Student: The target is the Stage 0 sporulation protein A homolog from Eubacteriales.

Target sequence: MKIFIVEDDENIVELLSDELRQWGYETKSVRDFNDVANEIFQYNPNLVLMDITLPYYNGFYWTQKIRQNSNVPIIFISSHNNQVDMVSAMQFGADDYITKPIDINLTRVKIQAILRRTYEYTMPVDKPVFEGISLDISKAKLLGEGFCIDLTKTELLILEYLFNMRGRIAKREDIMNHCWQGDDFIDDNTLAVNITRLRKKLSVVGYKEFIQTKKGMGYYLQR

Starting binder: MTPEQKMAEELEKNLQESVQILLNFILEHHDDEDVDLDFIGLVLDIQEALVMELMDVRGYIKRNQ

The two are predicted to dock like this:
Amino acid sequence: MKIFIVEDDENIVELLSDELRQWGYETKSVRDFNDVANEIFQYNPNLVLMDITLPYYNGFYWTQKIRQNSNVPIIFISSHNNQVDMVSAMQFGADDYITKPIDINLTRVKIQAILRRTYEYTMPVDKPVFEGISLDISKAKLLGEGFCIDLTKTELLILEYLFNMRGRIAKREDIMNHCWQGDDFIDDNTLAVNITRLRKKLSVVGYKEFIQTKKGMGYYLQR
Amino acid sequence: MTPEQKMAEELEKNLQESVQILLNFILEHHDDEDVDLDFIGLVLDIQEALVMELMDVRGYIKRNQ
């Protein structure tokens, strides 16, 4: 399995490269910070470690570029751990994130979990369906008649819980616990932004009312 | 610290505060039963643009340290 590292701090690149190679991964790091997306495309990695703060263009910009043609898993590396940065990382399509200083053991666990989930499924999960709209969990896509919406990891997890509720009300706290396992840095703002983002994506295909609100309680699907 | 670095750090702080203000607005209003979803979507567009600029300003600060 190949891991691509986008980081301008040479000490962090060396640390990650050495540890990843000890774990049996092949690694490469970016050489030209104006050409990150092309270097990723040419290397064809199984996972990308992406620093948010980079020379010239930030990691969110590169993630948007990569997502035009690829669903390769991306873990963001962040120097900041405040609420704004955490919400933003998930909003811009992170599959996960890690903070500096790098916790090597946590990083290994996060990489292994994402790679297993992405490449080592023993059976395809059935596509949950609600009123003719299906959720492709393995490809992170929402599918309906004449449309296909690409989903971030966070958007996928929210929709997975809503589909499992089959039109019943999903409480905000239960959605957050399902998506983030009680992570102290993930709060109501992250849910609000992701619901709004999902509704925008659905609006483009004529389904902006697919996710309904029950004020004071939570959200539910409706066709 | 150069005057340019001081201005960049002030801009970073202001951008981060502005992003937080828009996040709070979205949190407060996105789940109102009569909310204009197009309007909240526009607020999200503004918030996303500010996040991109915040990260670019942080890149400038890091590069000029």
């Amino acid at each position: 399995m190949k891991i691509f590292i986008v980081e301008d701090d040479e000490n962090i690149v060396e640390l990650l490269s050495d540890e990843l190679r000890q774990w049996g991964y092949e690694t490469k790091s970016v050489r030209d910070f104006n050409d990150v997306a092309n270097e990723i495309f040419q290397y064809n990695p199984n996972l990308v470690l992406m620093d948010i703060t980079l020379p010239y263009y930030n990691g969110f910009y590169w993630t948007q570029k990569i997502r035009q043609n690829s669903n390769v898993p991306i873990i963001f590396i962040s120097s900041h751990n405040n609420q704004v940065d955490m919400v933003s990382a998930m909003q811009f399509g992170a599959d996960d994130y890690i903070t500096k200083p790098i916790d090597i053991n946590l990083t290994r666990v996060k990489i292994q979990a994402i790679l297993r989930r992405t490449y080592e499924y023993t059976m395809p999960v059935d596509k949950p369906v609600f009123e003719g709209i299906s959720l492709d969990i393995s490809k992170a896509k929402l599918l309906g008649e004449g449309f296909c919406i690409d989903l971030t990891k966070t958007e996928l997890l929210i929709l997975e819980y809503l589909f499992n509720m089959r039109g019943r009300i999903a409480k905000r706290e239960d959605i957050m616990n399902h998506c983030w396992q009680g992570d102290d840095f993930i709060d109501d703002n992250t849910l609000a932004v992701n619901i709004t983002r999902l509704r925008k994506k659905l609006s483009v295909v004529g389904y902006k009312e697919f996710i309904q609100t029950k004020k004071g309680m939570g959200y539910y699907l409706q066709r | 610290m150069t005057p340019e670095q001081k201005m960049a750090e002030e801009l970073e702080k202001n951008l981060q505060e502005s992003v937080q203000i828009l996040l709070n607005f979205i949190l407060e209003h996105h789940d109102d039963e009569d909310v204009d979803l197009d309007f909240i979507g526009l607020v999200l567009d503004i918030q996303e643009a500010l996040v991109m600029e915040l990260m670019d300003v942080r890149g400038y600060i890091k590069r000029n340290q």

Tutor: Every structure and effect described here is computed by a model that predicts and assesses the interface, rather than measured.

Student: What happens if the binder takes I to Y at position 26, E to Y at 33 and R to N at 58?

Tutor: I26 rests on target A192, E33 has no stable partner, and R58 meets target H80 and salt-bridges to D85. Predicted binding is weaker, with no reliable placement of the binder. Losing the salt bridge may contribute.

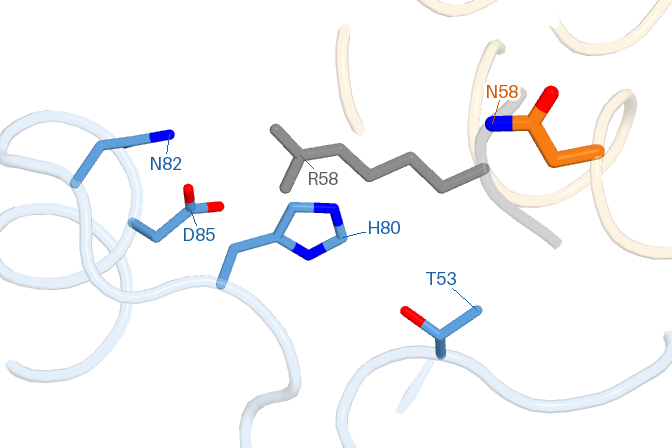
R to N at position 58, overlaid on the earlier pose, with the old side chain gray, the new orange, and target H80 and D85 blue. The close-ups each come from a single predicted structure, whose polar contacts are dashed; the description keeps to bonds found in a majority of the models.

Student: Back at the start, what about L to Q at position 27, G to Q at 41 and M to Y at 55?

Tutor: L27 contacts target D188 and N189, G41 grazes target T196 and K200, and M55 lies against target I52, N58 and F60. Predicted binding is essentially unchanged, so the starting binder stays. Q27 adds target A192, Q41 leans on target K200, and Y55 hydrogen-bonds to target D85, without evident net benefit.

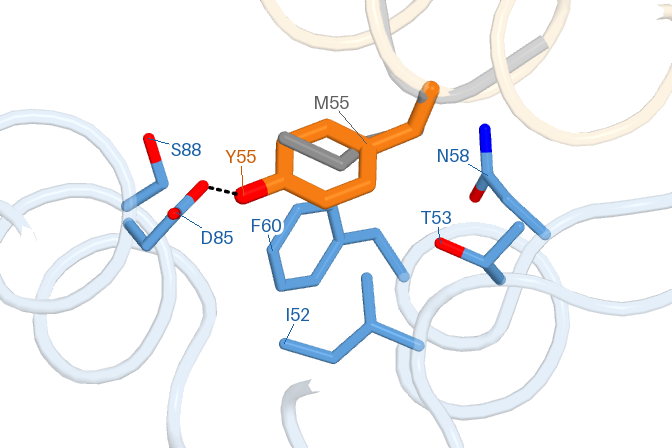
M to Y at position 55, with target I52, N58, F60 and D85.

Student: And E to D at position 12, I to V at 26 and D to G at 56?

Tutor: E12 brushes target H80, I26 touches target A192, and D56 hydrogen-bonds to target N58. The combination is computed to be unfavorable, and its pose is uncertain. Glycine may both remove that bond and loosen the binder's second helix.

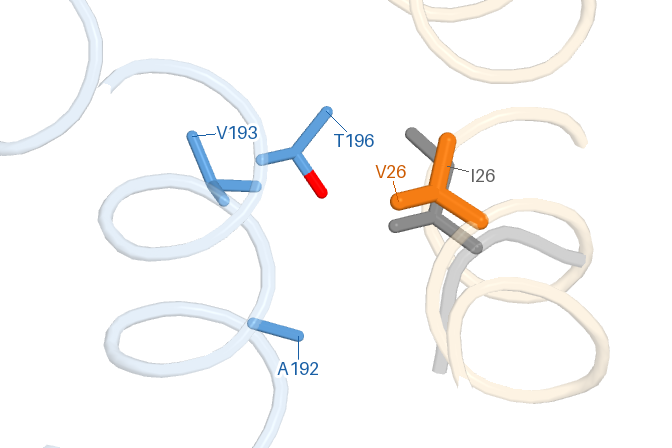
I to V at position 26, with target A192, V193 and T196.

Student: How about E to K at position 48, M to F at 52 and M to Q at 55?

Tutor: On the second helix, E48 contacts target Q91 and F92 and salt-bridges to R197. M52 meets target N58, F60, Y61 and F92, and M55 shares target N58 and F60. Predicted binding is stronger, making this the best design so far. K48 gives up the salt bridge, F52 keeps methionine's neighbors, and Q55 hydrogen-bonds to target T53. A phenyl ring plausibly suits that aromatic patch, though no change is isolated.

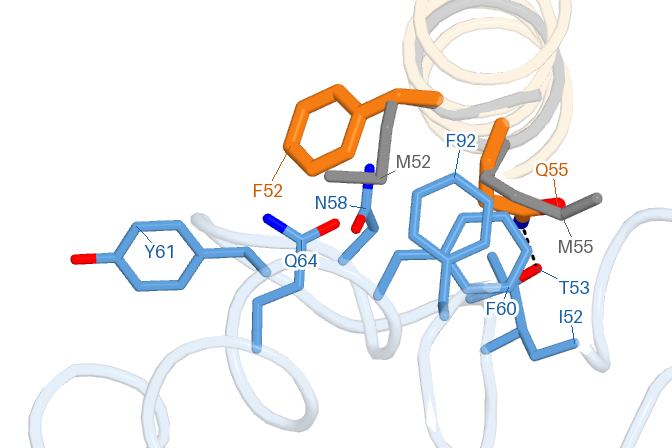
M to F at position 52 and M to Q at 55, with target T53, F60, Y61 and F92.

Student: From there, what of K to I at position 48, F to Q at 52 and K to R at 62?

Tutor: K48 lies on target Q91 and F92, F52 covers the aromatic patch, and K62 touches target T53 and pairs with D8. Predicted binding is greatly reduced, leaving no dependable pose. Polar glutamine probably replaces the ring poorly.

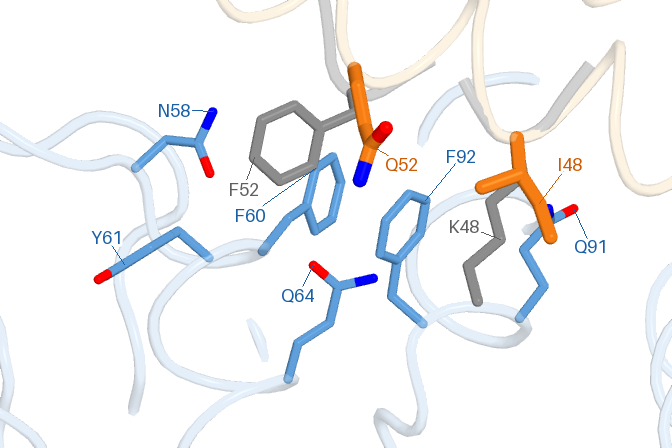
F to Q at position 52 and K to I at 48, with target F60, Y61, Q91 and F92.

Student: What follows from Q to F at position 16, L to V at 27 and V to A at 51?

Tutor: Q16, on the first helix, skims target N82, V84 and D85. L27 touches target N189, and V51 meets target F60, S88 and F92. This design is predicted to bind more tightly, and all three changes carry forward. F16 settles onto the residues glutamine only skimmed, V27 keeps its partner, and A51 retains just target F92. The ring may add useful packing while alanine lets the helix sit more comfortably.

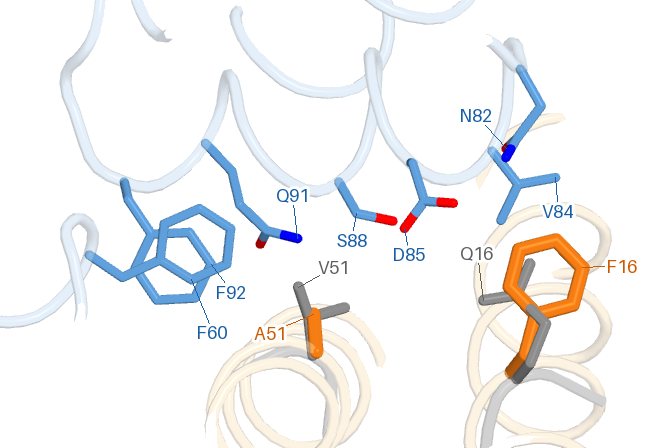
V to A at position 51 and Q to F at 16, with target N82, V84, D85 and F92.

Student: Suppose we take Q to M at position 20, D to T at 32 and F to Y at 52?

Tutor: Q20 touches target V84, D32 pairs with target K215, and F52 occupies the aromatic patch. The set is predicted to be very damaging, and no trustworthy pose emerges. Tyrosine's hydroxyl may be costly to bury, or the lost charge may matter.

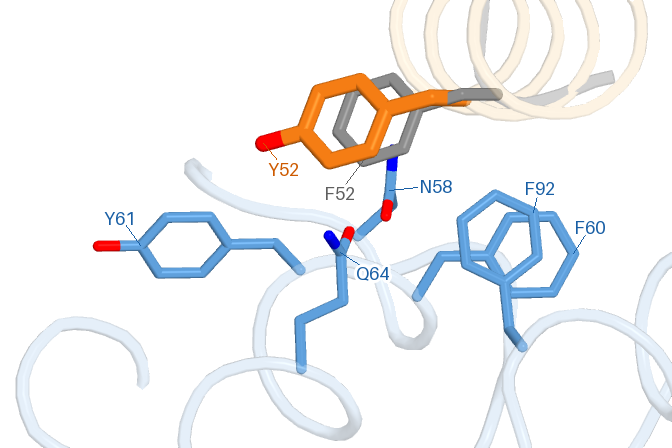
F to Y at position 52, with target F60, Y61 and F92.

Student: And F to V at position 52 with R to Q at 58?

Tutor: F52 sits among the target's rings, while R58 engages target H80 and D85. Predicted binding is far weaker, with the placement unresolved. Valine probably covers less of the patch, and glutamine cannot form arginine's salt bridge.

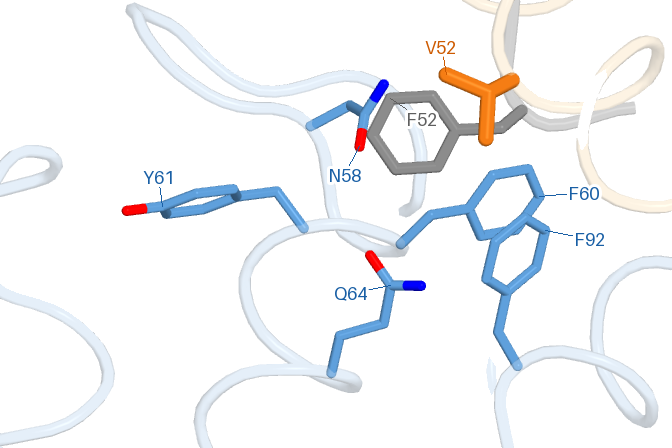
F to V at position 52, with target F60, Y61 and F92.

Student: What about E to Q at position 10 and Q to K at 20?

Tutor: E10 has no lasting target contact, and Q20 rests on target V84. Predicted binding is improved, giving a new best design so far. Q10 stays free and K20 keeps the same partner, while binder D45 gains a salt bridge to target R197. The more positive overall charge might help, but the local contacts do not explain the gain.

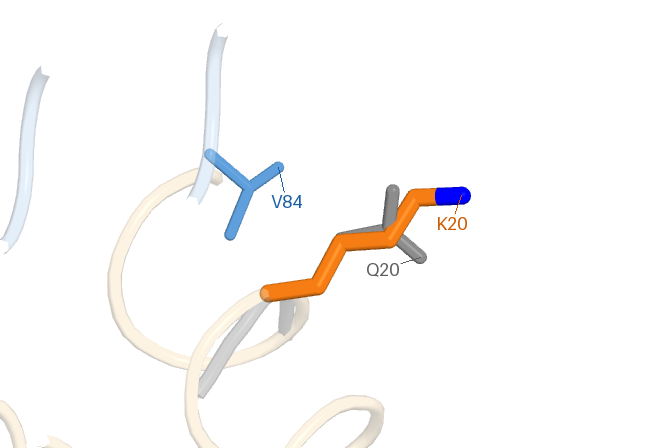
Q to K at position 20, with target V84.

Student: How do F to I at position 16, D to H at 32 and F to Y at 52 fare?

Tutor: F16 covers target N82, V84 and D85, D32 now lacks a steady partner, and F52 fills the aromatic patch, its backbone hydrogen-bonded to target N58. They are computed to be strongly unfavorable. I16 loses its contacts, H32 only grazes target K215, and Y52 keeps the packing without the backbone bond. The losses at 16 and 52 could both contribute.

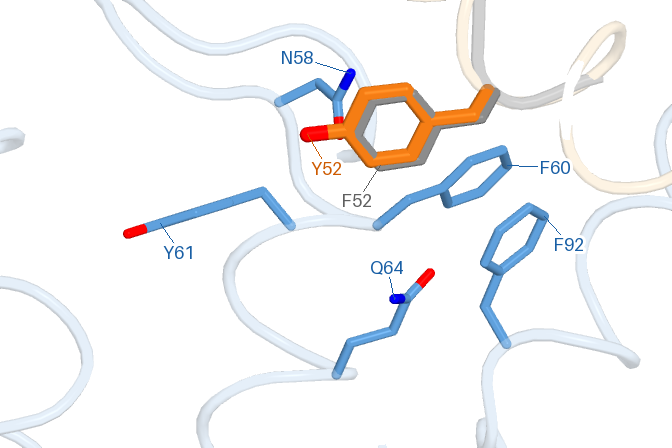
F to Y at position 52, with target N58, F60, Y61 and F92.

Student: And F to W at position 52, Q to V at 55 and D to E at 56?

Tutor: All three original residues contact target N58, with F52 and Q55 also on target F60. These changes are predicted to be tolerated, without a gain, so they are not kept. W52 holds the aromatic contacts but loses target N58, while V55 and E56 preserve their predecessors' partners. The patch apparently accepts a larger hydrophobic ring.

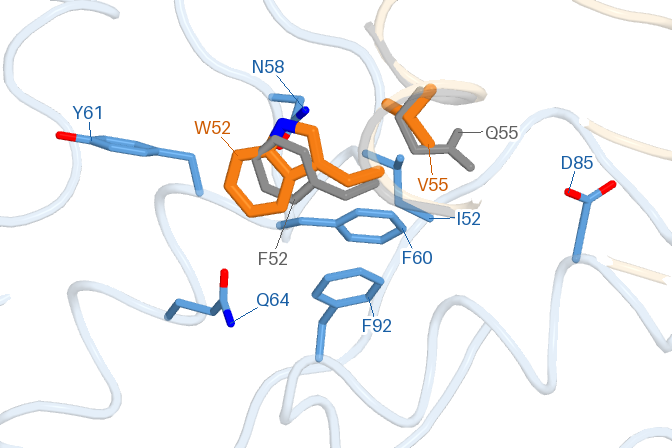
F to W at position 52 and Q to V at 55, with target I52, N58, F60, Y61 and F92.

Student: What comes of E to D at position 33, Q to N at 47 and A to V at 51?

Tutor: E33 has no regular partner, Q47 hydrogen-bonds to target S88 and Q91, and A51 touches target F92. The design is predicted to bind more weakly. D33 brushes target T213 and K215, V51 regains target F60 and S88, and N47 loses both hydrogen bonds. Asparagine is probably too short to make them.

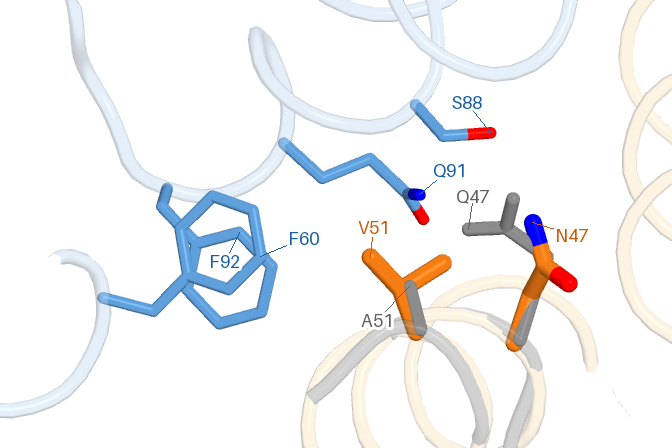
A to V at position 51 and Q to N at 47, with target F60, S88, Q91 and F92.

Student: What about H to A at position 30, L to W at 44 and L to E at 54?

Tutor: H30, in the binder's loop, hydrogen-bonds to target Y219 and, through backbone, R199. L44 lies against target T196 and R197, and L54 just reaches target D85. Predicted binding is sharply reduced, without a credible pose. A lost histidine bond, crowding by tryptophan and repulsion between acids are all possible causes.

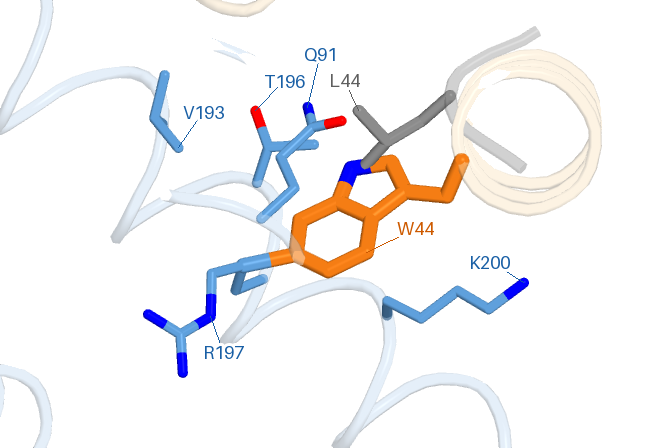
L to W at position 44, with target T196, R197 and K200.

Student: And F to L at position 16, L to V at 44 and R to L at 58?

Tutor: F16 and R58 both contact target D85 and nearby residues, and L44 meets target T196 and R197. This is predicted to be severely damaging. The pose is uncertain, but smaller side chains and a missing salt bridge could undermine several sites together.

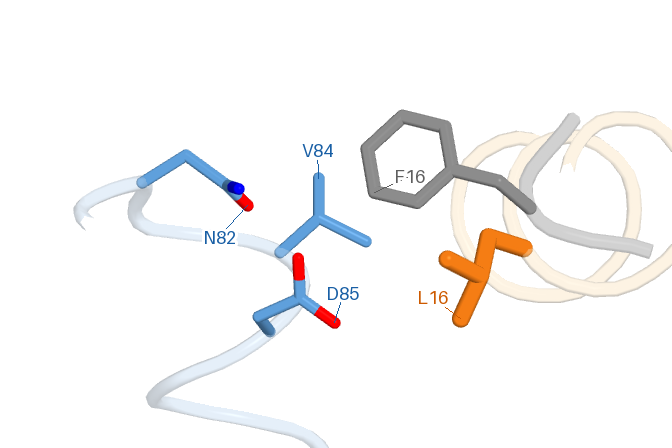
F to L at position 16, overlaid on the earlier pose, with target N82, V84 and D85.

Student: What happens with K to I at position 20 and K to Q at 48?

Tutor: K20 touches target V84, and K48 lies on target Q91 and F92, near the like-charged R197. Predicted binding is weaker. Both replacements keep the packing, and Q48 even hydrogen-bonds to target R197, so their contacts do not explain it. Elsewhere, binder F16 loses target D85.

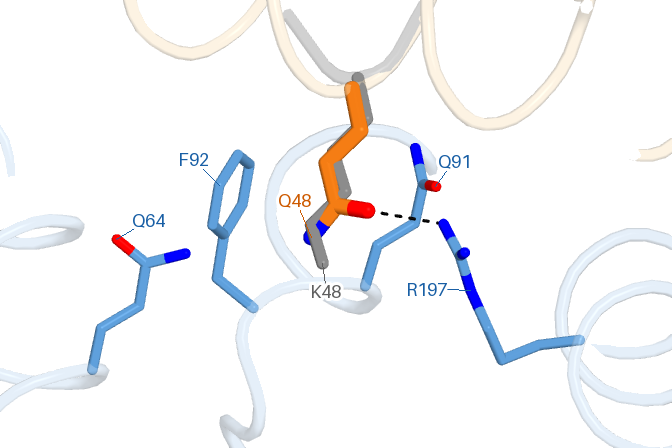
K to Q at position 48, with target Q91, F92 and R197.

Student: How about L to I at position 23, L to Y at 44 and G to S at 59?

Tutor: L23 rests on target V84 and V87, L44 on target T196 and R197, and G59 skims target T53. The design is predicted to bind much more weakly. I23 trades target V84 for S88, Y44 adds target Q91 and K200, and S59 bonds to the backbone of target L54. Binder D45 and Q47 each lose a polar link, suggesting that the new shapes disturb the fit.

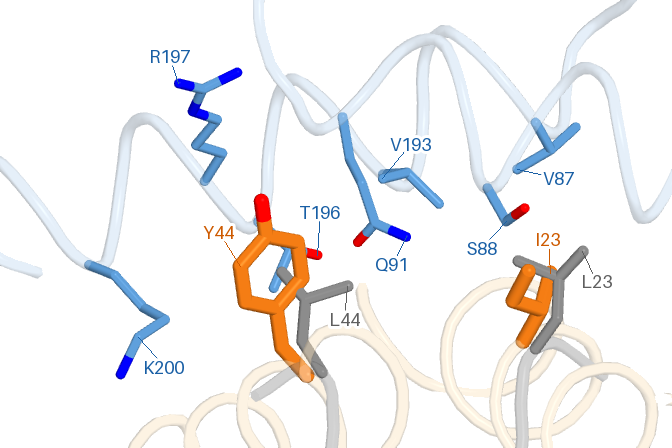
L to Y at position 44 and L to I at 23, with target V87, S88, T196 and R197.

Student: And D to Y at position 31, L to F at 44 and K to E at 48?

Tutor: D31 salt-bridges to target R172 and touches T213, L44 meets target T196 and R197, and K48 target Q91 and F92. The combination is computed to be highly unfavorable. Y31 bonds to the backbone of target D188 but loses the salt bridge, F44 spreads onto target Q91, V193 and K200, and E48 keeps only target F92. Binder D45 also loses target R197, so the extra packing may not repay the lost charge pairs.

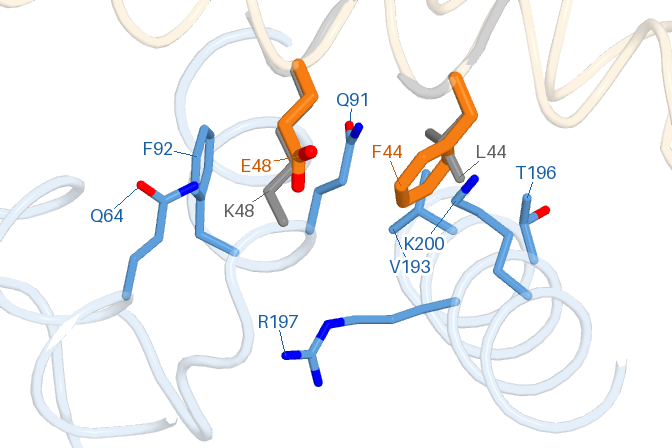
L to F at position 44 and K to E at 48, with target Q91, F92, T196 and R197.

Student: What of L to A at position 23, E to L at 33 and A to R at 51?

Tutor: L23 contacts target V84 and V87, E33 has no settled contact, and A51 faces target F92. Predicted binding is far weaker, and the binder cannot be placed reliably. Alanine may sacrifice hydrophobic packing, while arginine may force bulk and charge into a tight space.

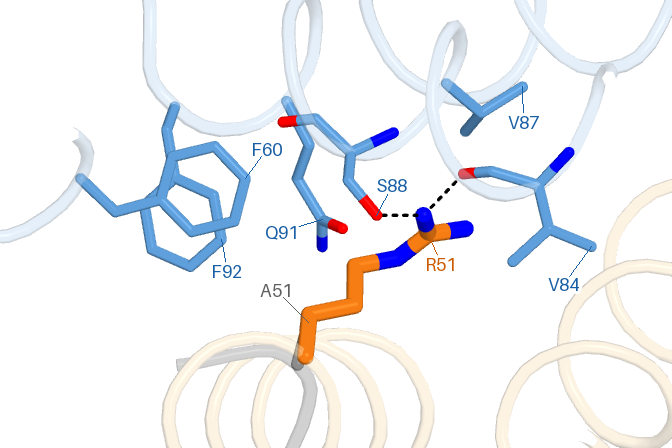
A to R at position 51, with target F60, S88 and F92.

Student: Which design is best overall?

Tutor: The one carrying Q10, F16, K20, V27, K48, A51, F52 and Q55, whose predicted binding is much stronger than the starting binder's, with a confidently modelled interface: MTPEQKMAEQLEKNLFESVKILLNFIVEHHDDEDVDLDFIGLVLDIQKALAFELQDVRGYIKRNQ

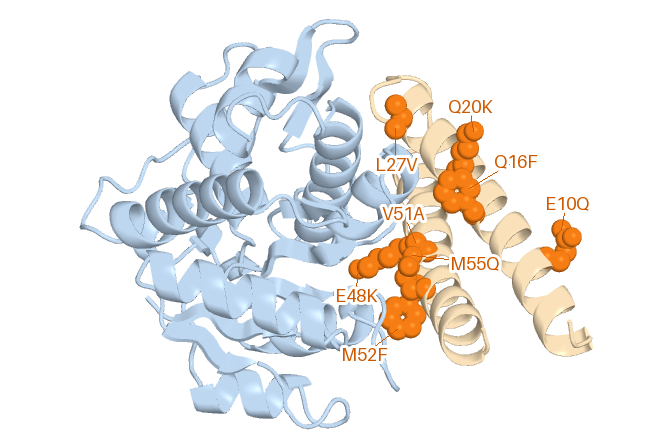
The final complex, with the target pale blue, the binder pale orange and side chains that differ from the start as orange spheres.

Student: So what does this target want from a binder?

Tutor: Because changes come in groups, each preference is an inference. The predictions favor a hydrophobic ring at binder position 52 against target F60, Y61 and F92, phenylalanine at 16 and leucine at 23 over target V84, a small residue at 51, and leucine at 44 against target T196 and R197. Around that packing, they favor Q47 bonding to target S88 and Q91, H30 to target Y219, and salt bridges from R58 to target D85, D31 to target R172, and D45 to target R197 and K200. Lysines at 20 and 48 are favored for less clear reasons, while 55 accepts varied side chains.

They disfavor tyrosine, valine or glutamine at 52, isoleucine or leucine at 16, aromatics or valine at 44, arginine at 51, and removing the charge at 58, and they do not reward added contacts alone.